# Side-chain substitutions in a minibinder against an Anisakis TPR protein

The target is a TPR region domain-containing protein from Anisakis simplex, and the sequence used here may represent a single domain.

Target sequence: MSEPYRDPWLDYKAILDSMKKKFLKKPNYSQALADFNKLALRFKDEDCDQYAAMCYYQMAKIYEETDDWLMQYRHLLKAARLFKQDEEKSHNKTLGNLNHMQDCYNHAVQLIYDHGSQWEAGLHTTELANALRTFDRPDLALQYHVRGRSQL

Starting 92-residue minibinder: SREEALEALLAEVQALTDSQANAAIDVLVQSNAVMREQKAAVREAEENGAPEEEIQALKDLLDRLDKIHAEIDFRAFSILMASPSGFDDDDN

Predicted complex (target, then binder):
Amino acid sequence: MSEPYRDPWLDYKAILDSMKKKFLKKPNYSQALADFNKLALRFKDEDCDQYAAMCYYQMAKIYEETDDWLMQYRHLLKAARLFKQDEEKSHNKTLGNLNHMQDCYNHAVQLIYDHGSQWEAGLHTTELANALRTFDRPDLALQYHVRGRSQL
Amino acid sequence: SREEALEALLAEVQALTDSQANAAIDVLVQSNAVMREQKAAVREAEENGAPEEEIQALKDLLDRLDKIHAEIDFRAFSILMASPSGFDDDDN
């Protein structure tokens, strides 16, 4: 008998558990970031882009906790693009990837607008609008096209 | 049946609150186990040369399970994304 399959979500849970705040003790955020990154790469290798996106989303939350807005922004954008890629591959399976994709793009846009460049915010907003048109949601895309042009 | 098991897991995850990240992951793990079992059943039937009708029935079931599994993933991910970044203890 071979070893039982170990679901990688158990590793995800273990990383979350390692970050639980304890009295007088900070979590090892560096280790959690490294562990989530390793797990994200594993999920990408298994063609589970939406699971990899969840790992990068958790990393963004860690960077928010450590006040690293640039790395937070970068990882939100990584997550958004992975949700987009997963939706492109699947025509019937991803009931909520558009919602998660939108949430990640919107948060990333807000961060870069507030800290750096209205121009870059406009580019990402336009990227989101184009993706929504590609996924046959021009109703949602219109507001982002308008917003993106005003930011550029 | 596997379909009934996934429907029960869907009901369970839909009843969870946005603070119940660990419970949501436990549901993900259980739902993935059901999906692995059905995928293995399809693979085994193909390898053993089962009748084409039997193989198609197993694939049709896999397609139905996939839809339920996607709904489970959606709610579970919403919980994981909404959970506080500080990660308080979950009923442990």

The site was largely helical. The binder's helix 2 lay along the target's Trp9, Tyr12 and Lys13, while helix 3 met Tyr51, Met54, Tyr57 and His100 and led into a loop near Lys61. All structures and effects described here come from prediction rather than measurement and may not reflect real binding. Each candidate was built on, and compared with, the best design so far, called the working design.

## Helix 2 and the target's Trp9 surface

Predicted binding deteriorated after Ile25Tyr and Glu71Met. Tyrosine rested against the target's Trp9, Tyr12 and Lys13, as isoleucine had, and position 71 made no lasting contact in either form. Nearby, the binder's Asn22 and Asp26 lost their polar links to the target's Asp17 and Lys13. The larger ring may have disturbed these neighbours, although neither substitution was tested alone.

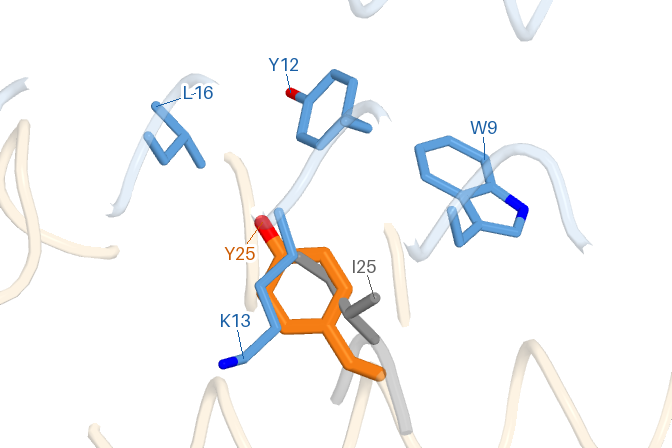
Ile25Tyr beside the target's Trp9, Tyr12 and Lys13, with the old side chain gray, the new one orange and target residues blue. In every panel, a dashed line is a polar contact in that particular model; the text goes by what most predictions agree on, which may be fewer bonds.

According to the prediction, the Ile25Asp and Val29Tyr variant bound far worse than the starting design. The model could not place it reliably, leaving no new contacts to interpret. The binder's Ile25 had covered the target's Trp9 and Tyr12, and Val29 had met Asp7 and Leu10. Burying a carboxylate against aromatic rings is usually costly, and tyrosine may have been too bulky to replace valine.

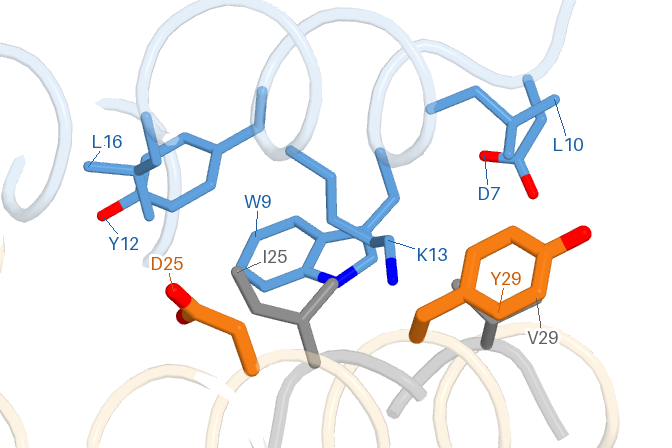
Ile25Asp and Val29Tyr with the target's Asp7, Trp9, Leu10, Tyr12 and Lys13.

## The end of helix 3 and the adjoining loop

Carrying Lys67Phe and Ser85Asp, the modelled complex appeared as stable as the starting one. Neither lysine nor phenylalanine at 67 engaged the target consistently. Serine at 85 had only grazed the target's Lys61, and aspartate formed no lasting pair with it despite the opposite charge. The starting design was retained.

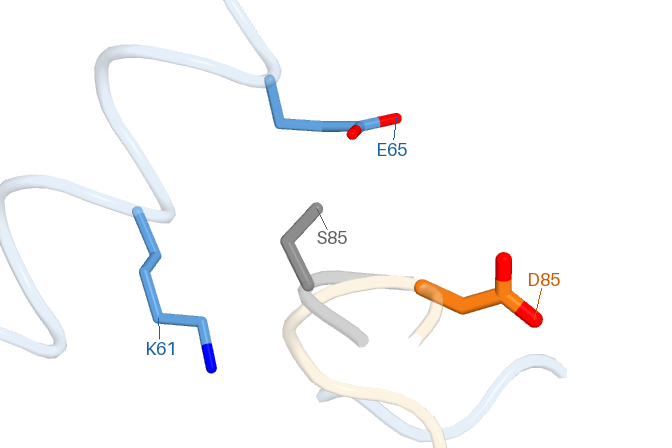
Ser85Asp near the target's Lys61 and Glu65.

Predicted binding improved after Met81Lys and Ser83Lys. Like methionine, the binder's Lys81 lay against the target's Met54, Tyr57 and His100 and made a backbone hydrogen bond to Tyr57. It also added a hydrogen bond to His100 and a salt bridge to Asp103. Lysine suits such a spot because its hydrocarbon stem can pack while its charged tip reaches polar partners.

The binder's Lys83 only brushed the target's Lys61, giving up serine's backbone hydrogen bond. The contacts thus pointed to position 81, without separating the two effects. Both substitutions entered the working design.

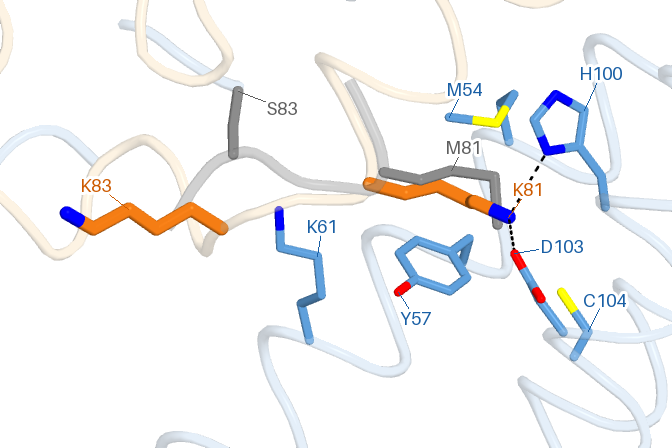
Met81Lys and Ser83Lys with the target's Met54, Tyr57, Lys61, His100 and Asp103.

The Asp26Tyr and Lys81Ile variant was predicted to bind far worse than the working design. Isoleucine preserved the packing at 81 but could neither hydrogen-bond to the target's His100 nor pair with Asp103. Tyrosine at 26 gave up the salt bridge to the target's Lys13 and found no replacement. Losing charge pairs on both helices plausibly explained the drop.

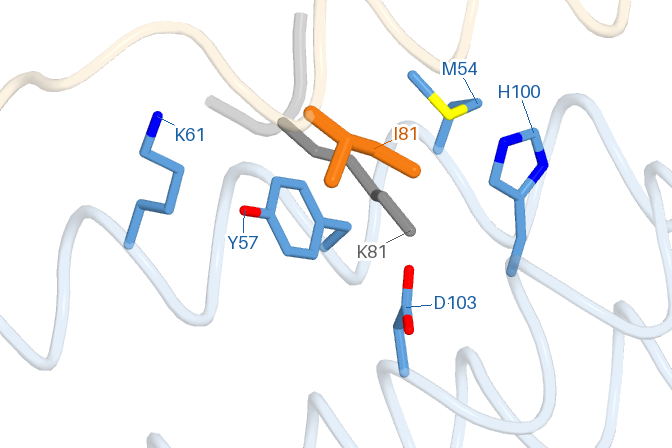
Lys81Ile among the target's Met54, Tyr57, His100 and Asp103.

## The flanks of the two helices

With Val29Tyr and Phe74His, the computed complex appeared far less stable. Tyrosine kept valine's contact with the target's Asp7 but lost Leu10. Phenylalanine had packed against the target's Gly96, Asn99 and His100, whereas histidine packed only against Gly96 and added a hydrogen bond to His100. The binder's Phe77 and Leu80 also came away from the target's Trp9, suggesting a loosened hydrophobic centre.

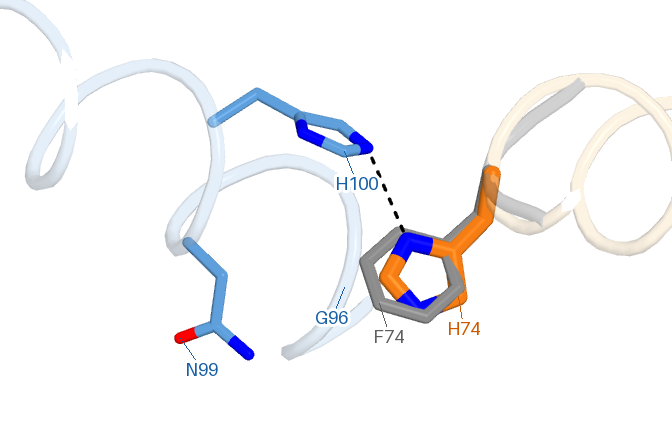
Phe74His beside the target's Gly96, Asn99 and His100.

Binding was expected to deteriorate after Arg36Tyr and Phe74Tyr. Arginine had lain against the target's Tyr5 and paired with Asp7, and tyrosine did neither. At 74, the ring still covered the target's Gly96 and His100, with a hydrogen bond to Asn99 in place of packing. Position 36 showed the clearer loss of contacts, but either substitution could have contributed.

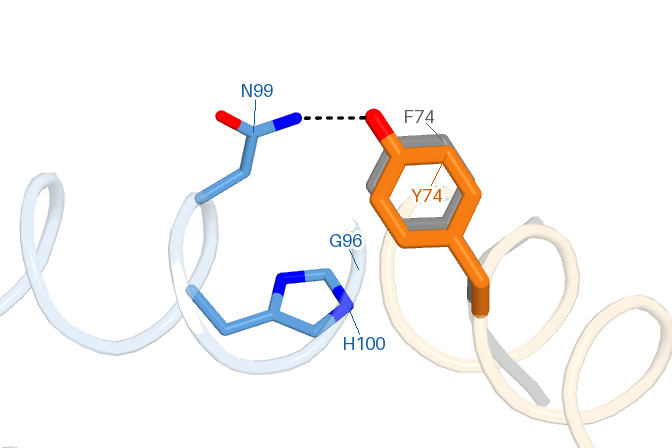
Phe74Tyr beside the target's Gly96, Asn99 and His100.

In the prediction, the Leu80Val and Lys81Arg variant bound worse than the working design. The shorter valine still touched the target's Trp9 and Tyr12 but lost Met54 and the backbone hydrogen bonds to Gln58 and Lys61. Arginine left the target's Met54, Tyr57 and Asp103 for Gly96 and Asn97, staying beside His100, and the binder shifted position. Even these conservative substitutions, taken together, failed to preserve the geometry.

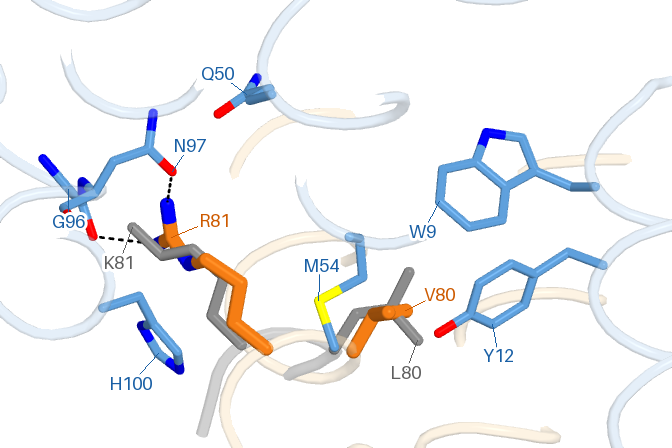
Lys81Arg and Leu80Val with the target's Trp9, Tyr12, Met54, Gly96, Asn97 and His100, the old binder overlaid on the new pose.

Carrying Ile25Leu and Phe74Ser, the modelled complex appeared about as stable as the working design. Leucine covered the same target residues as isoleucine, consistent with a good fit for a medium aliphatic side chain. Serine lost all of phenylalanine's packing but kept the backbone hydrogen bond to the target's His100. The ring at 74 therefore seemed dispensable, at least alongside Leu25. Neither substitution was kept.

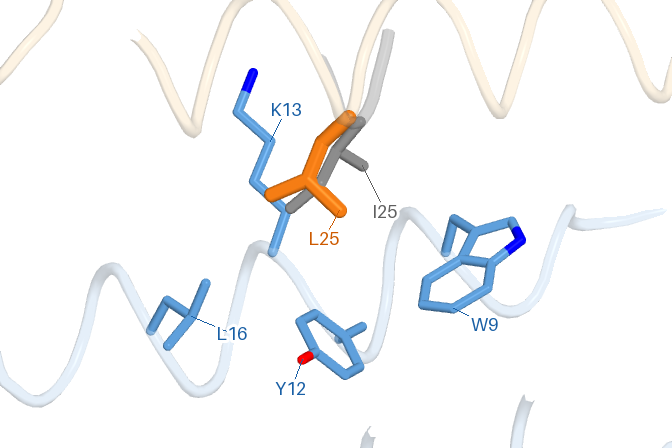
Ile25Leu against the target's Trp9, Tyr12 and Lys13.

## The rim of the interface

Predicted binding remained comparable after Arg36Phe and Ser85Ile. Phenylalanine lost arginine's contacts with the target's Tyr5 and Asp7, and the binder's Asp26 lost its salt bridge to Lys13. However, isoleucine reached the target's Met19, Lys61 and Ile62, where serine had made no lasting contact, and the binder's Asp88 paired with the target's Lys20. Gains in the loop may have offset losses on helix 2. The working design stayed unchanged.

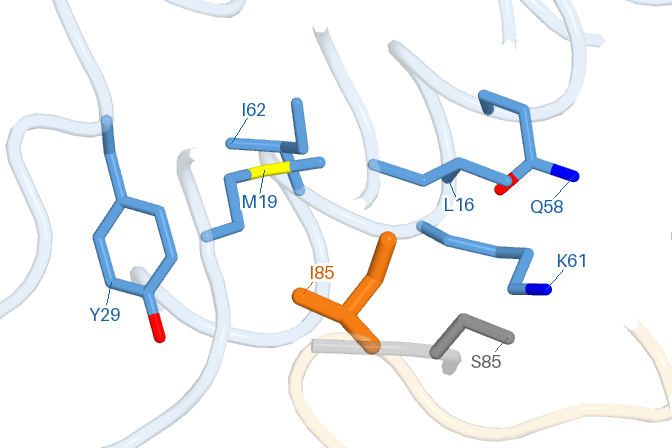
Ser85Ile beside the target's Met19, Lys61 and Ile62.

The Arg36Trp and Phe87Arg variant was predicted to bind worse than the working design. Tryptophan, like the other aromatics at 36, did not engage the target. Phenylalanine at 87 had rested against the target's Glu65, whereas arginine brought a positive charge close to Lys61. This time the loop probably added repulsion instead of compensation.

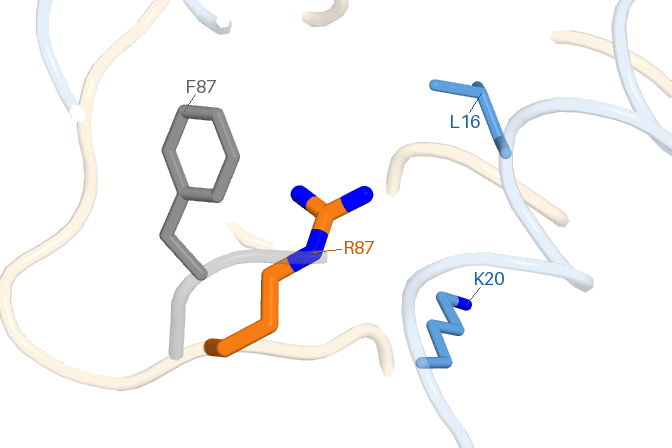
Phe87Arg with the target's Leu16 and Lys20, the old binder overlaid on the new pose.

## Polar contacts and packing along the helices

With Asn32Ala and Phe74Met, the computed complex appeared far less stable. Asparagine had hydrogen-bonded to the target's Asp7 and Tyr51, linking two parts of the site, and alanine merely grazed Asp7. Methionine retained only the contact with the target's Gly96, while the binder's Leu80 lost Trp9. Since serine had been tolerated at 74, removing Asn32 was the likelier cause, though methionine may have carried its own cost.

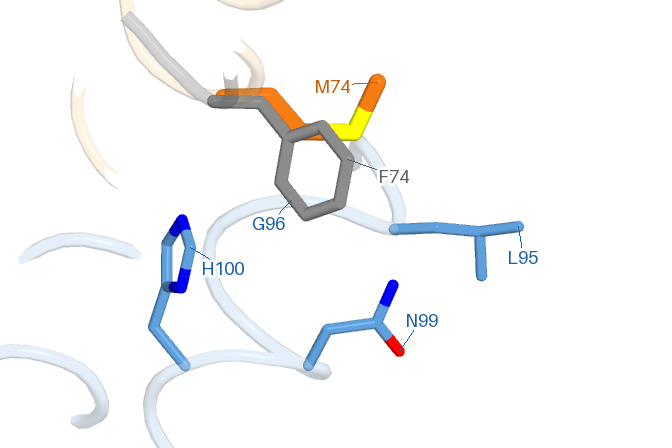
Phe74Met near the target's Gly96, Asn99 and His100.

Predicted binding deteriorated sharply after Asp63Thr and Lys81Gln. Position 63 only skimmed the target's Asn92 in either form. Glutamine reproduced lysine's packing and its hydrogen bonds to the target's Tyr57 and His100, but, being neutral, lost the salt bridge to Asp103. The binder's Phe74 also lost its backbone bond to His100. The result suggested that this charge pair mattered, as it had been absent with isoleucine and arginine too.

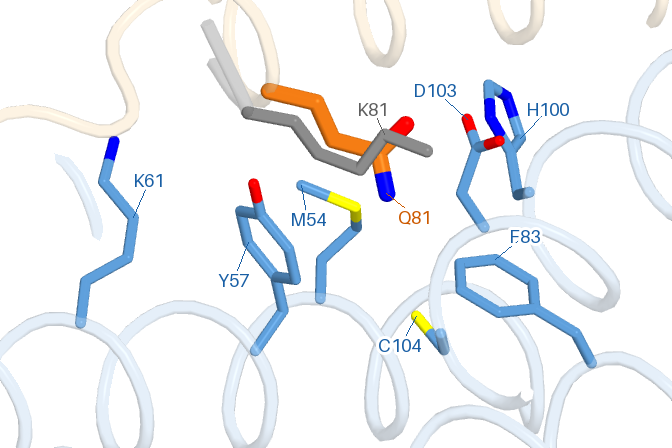
Lys81Gln among the target's Met54, Tyr57, His100 and Asp103.

According to the prediction, the Leu28Ile and Asp66Glu variant bound better than the working design. Isoleucine sat against the target's Trp9, as leucine had, while glutamate traded aspartate's hydrogen bond to Asn92 for a glancing contact. The binder's Asp73 gained a hydrogen bond to the target's Tyr51, but this had also appeared in poorer candidates. The contacts offered no clear explanation for the gain. Both substitutions were carried forward.

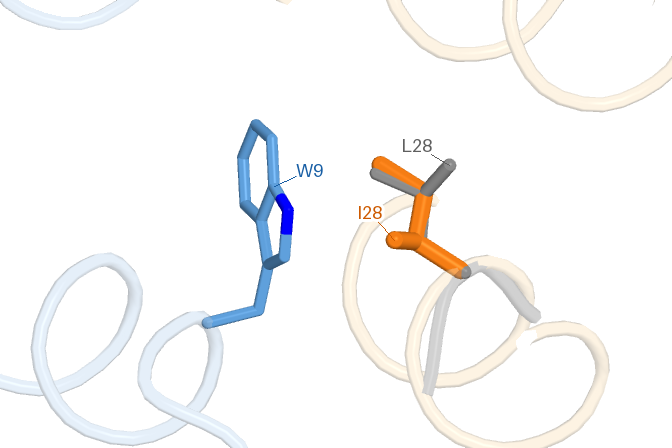
Leu28Ile against the target's Trp9.

## Helix 3 and the binder's tail

Carrying Ser78Gln and Asp90Trp, the modelled complex appeared as stable as the updated working design. Glutamine, like serine, only brushed the target's His100. Tryptophan grazed the target's Lys21, where aspartate had made no lasting contact. Both positions seemed too peripheral for larger side chains to help, and neither substitution was kept.

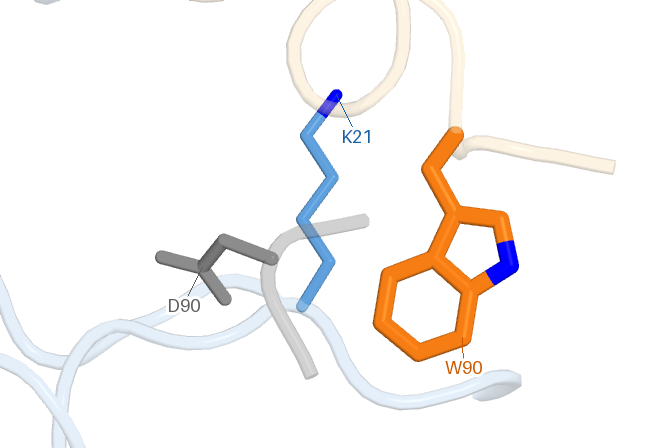
Asp90Trp near the target's Lys21, the old binder overlaid on the new pose.

Binding was expected to deteriorate greatly after Leu80Phe and Asp90Phe. Position 90 remained out of steady contact. At 80, phenylalanine kept the target's Trp9 and Met54 but lost Tyr12 and the backbone hydrogen bond to Gln58. Together with the valine candidate, this suggested a space suited to leucine's size and shape.

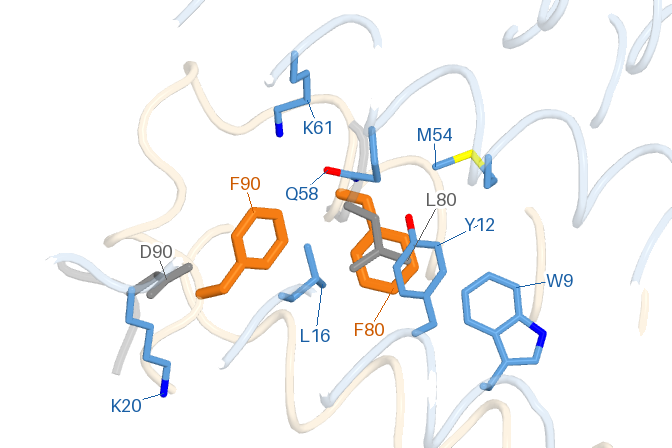
Leu80Phe and Asp90Phe with the target's Trp9, Tyr12, Lys20, Met54, Gln58 and Lys61.

## What the target wants from a binder

The best design combined Leu28Ile, Asp66Glu, Met81Lys and Ser83Lys. It was predicted to bind far better than the starting design, with a confidently modelled interface.

Final sequence: SREEALEALLAEVQALTDSQANAAIDVIVQSNAVMREQKAAVREAEENGAPEEEIQALKDLLDRLEKIHAEIDFRAFSILKAKPSGFDDDDN

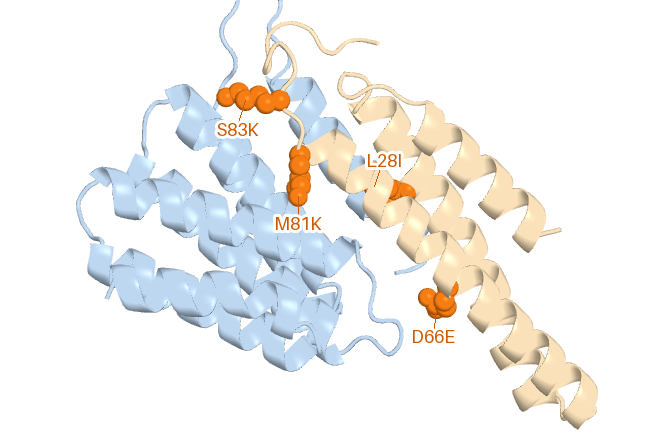
The whole final complex, with the target pale blue, the binder pale orange and the substituted side chains as orange spheres.

The predictions favored a closely fitted hydrophobic centre around the target's Trp9, Tyr12 and Met54. On the binder, this meant isoleucine or leucine at 25, isoleucine at 28, valine at 29, leucine at 80 and the never-substituted Phe77.

Around that centre, they favored matched polar partners. The best supported was the binder's Lys81, which both packed and paired with the target's Asp103. Asn32 bridged the target's Asp7 and Tyr51, while Asp26 and Arg36 paired with the target's Lys13 and Asp7, although one candidate lost both pairs without a net cost. In the final model, the binder's Lys83 also paired with the target's Glu64 and Glu65, and Asp91 with Lys20.

The predictions disfavored candidates with tyrosine or aspartate at binder position 25, tyrosine at 29, alanine at 32, a resized side chain at 80, a replacement for lysine at 81, or arginine at 87. Position 74 tolerated serine, but no candidate improved on its phenylalanine. Because substitutions came in pairs, these preferences remain inferences about each position.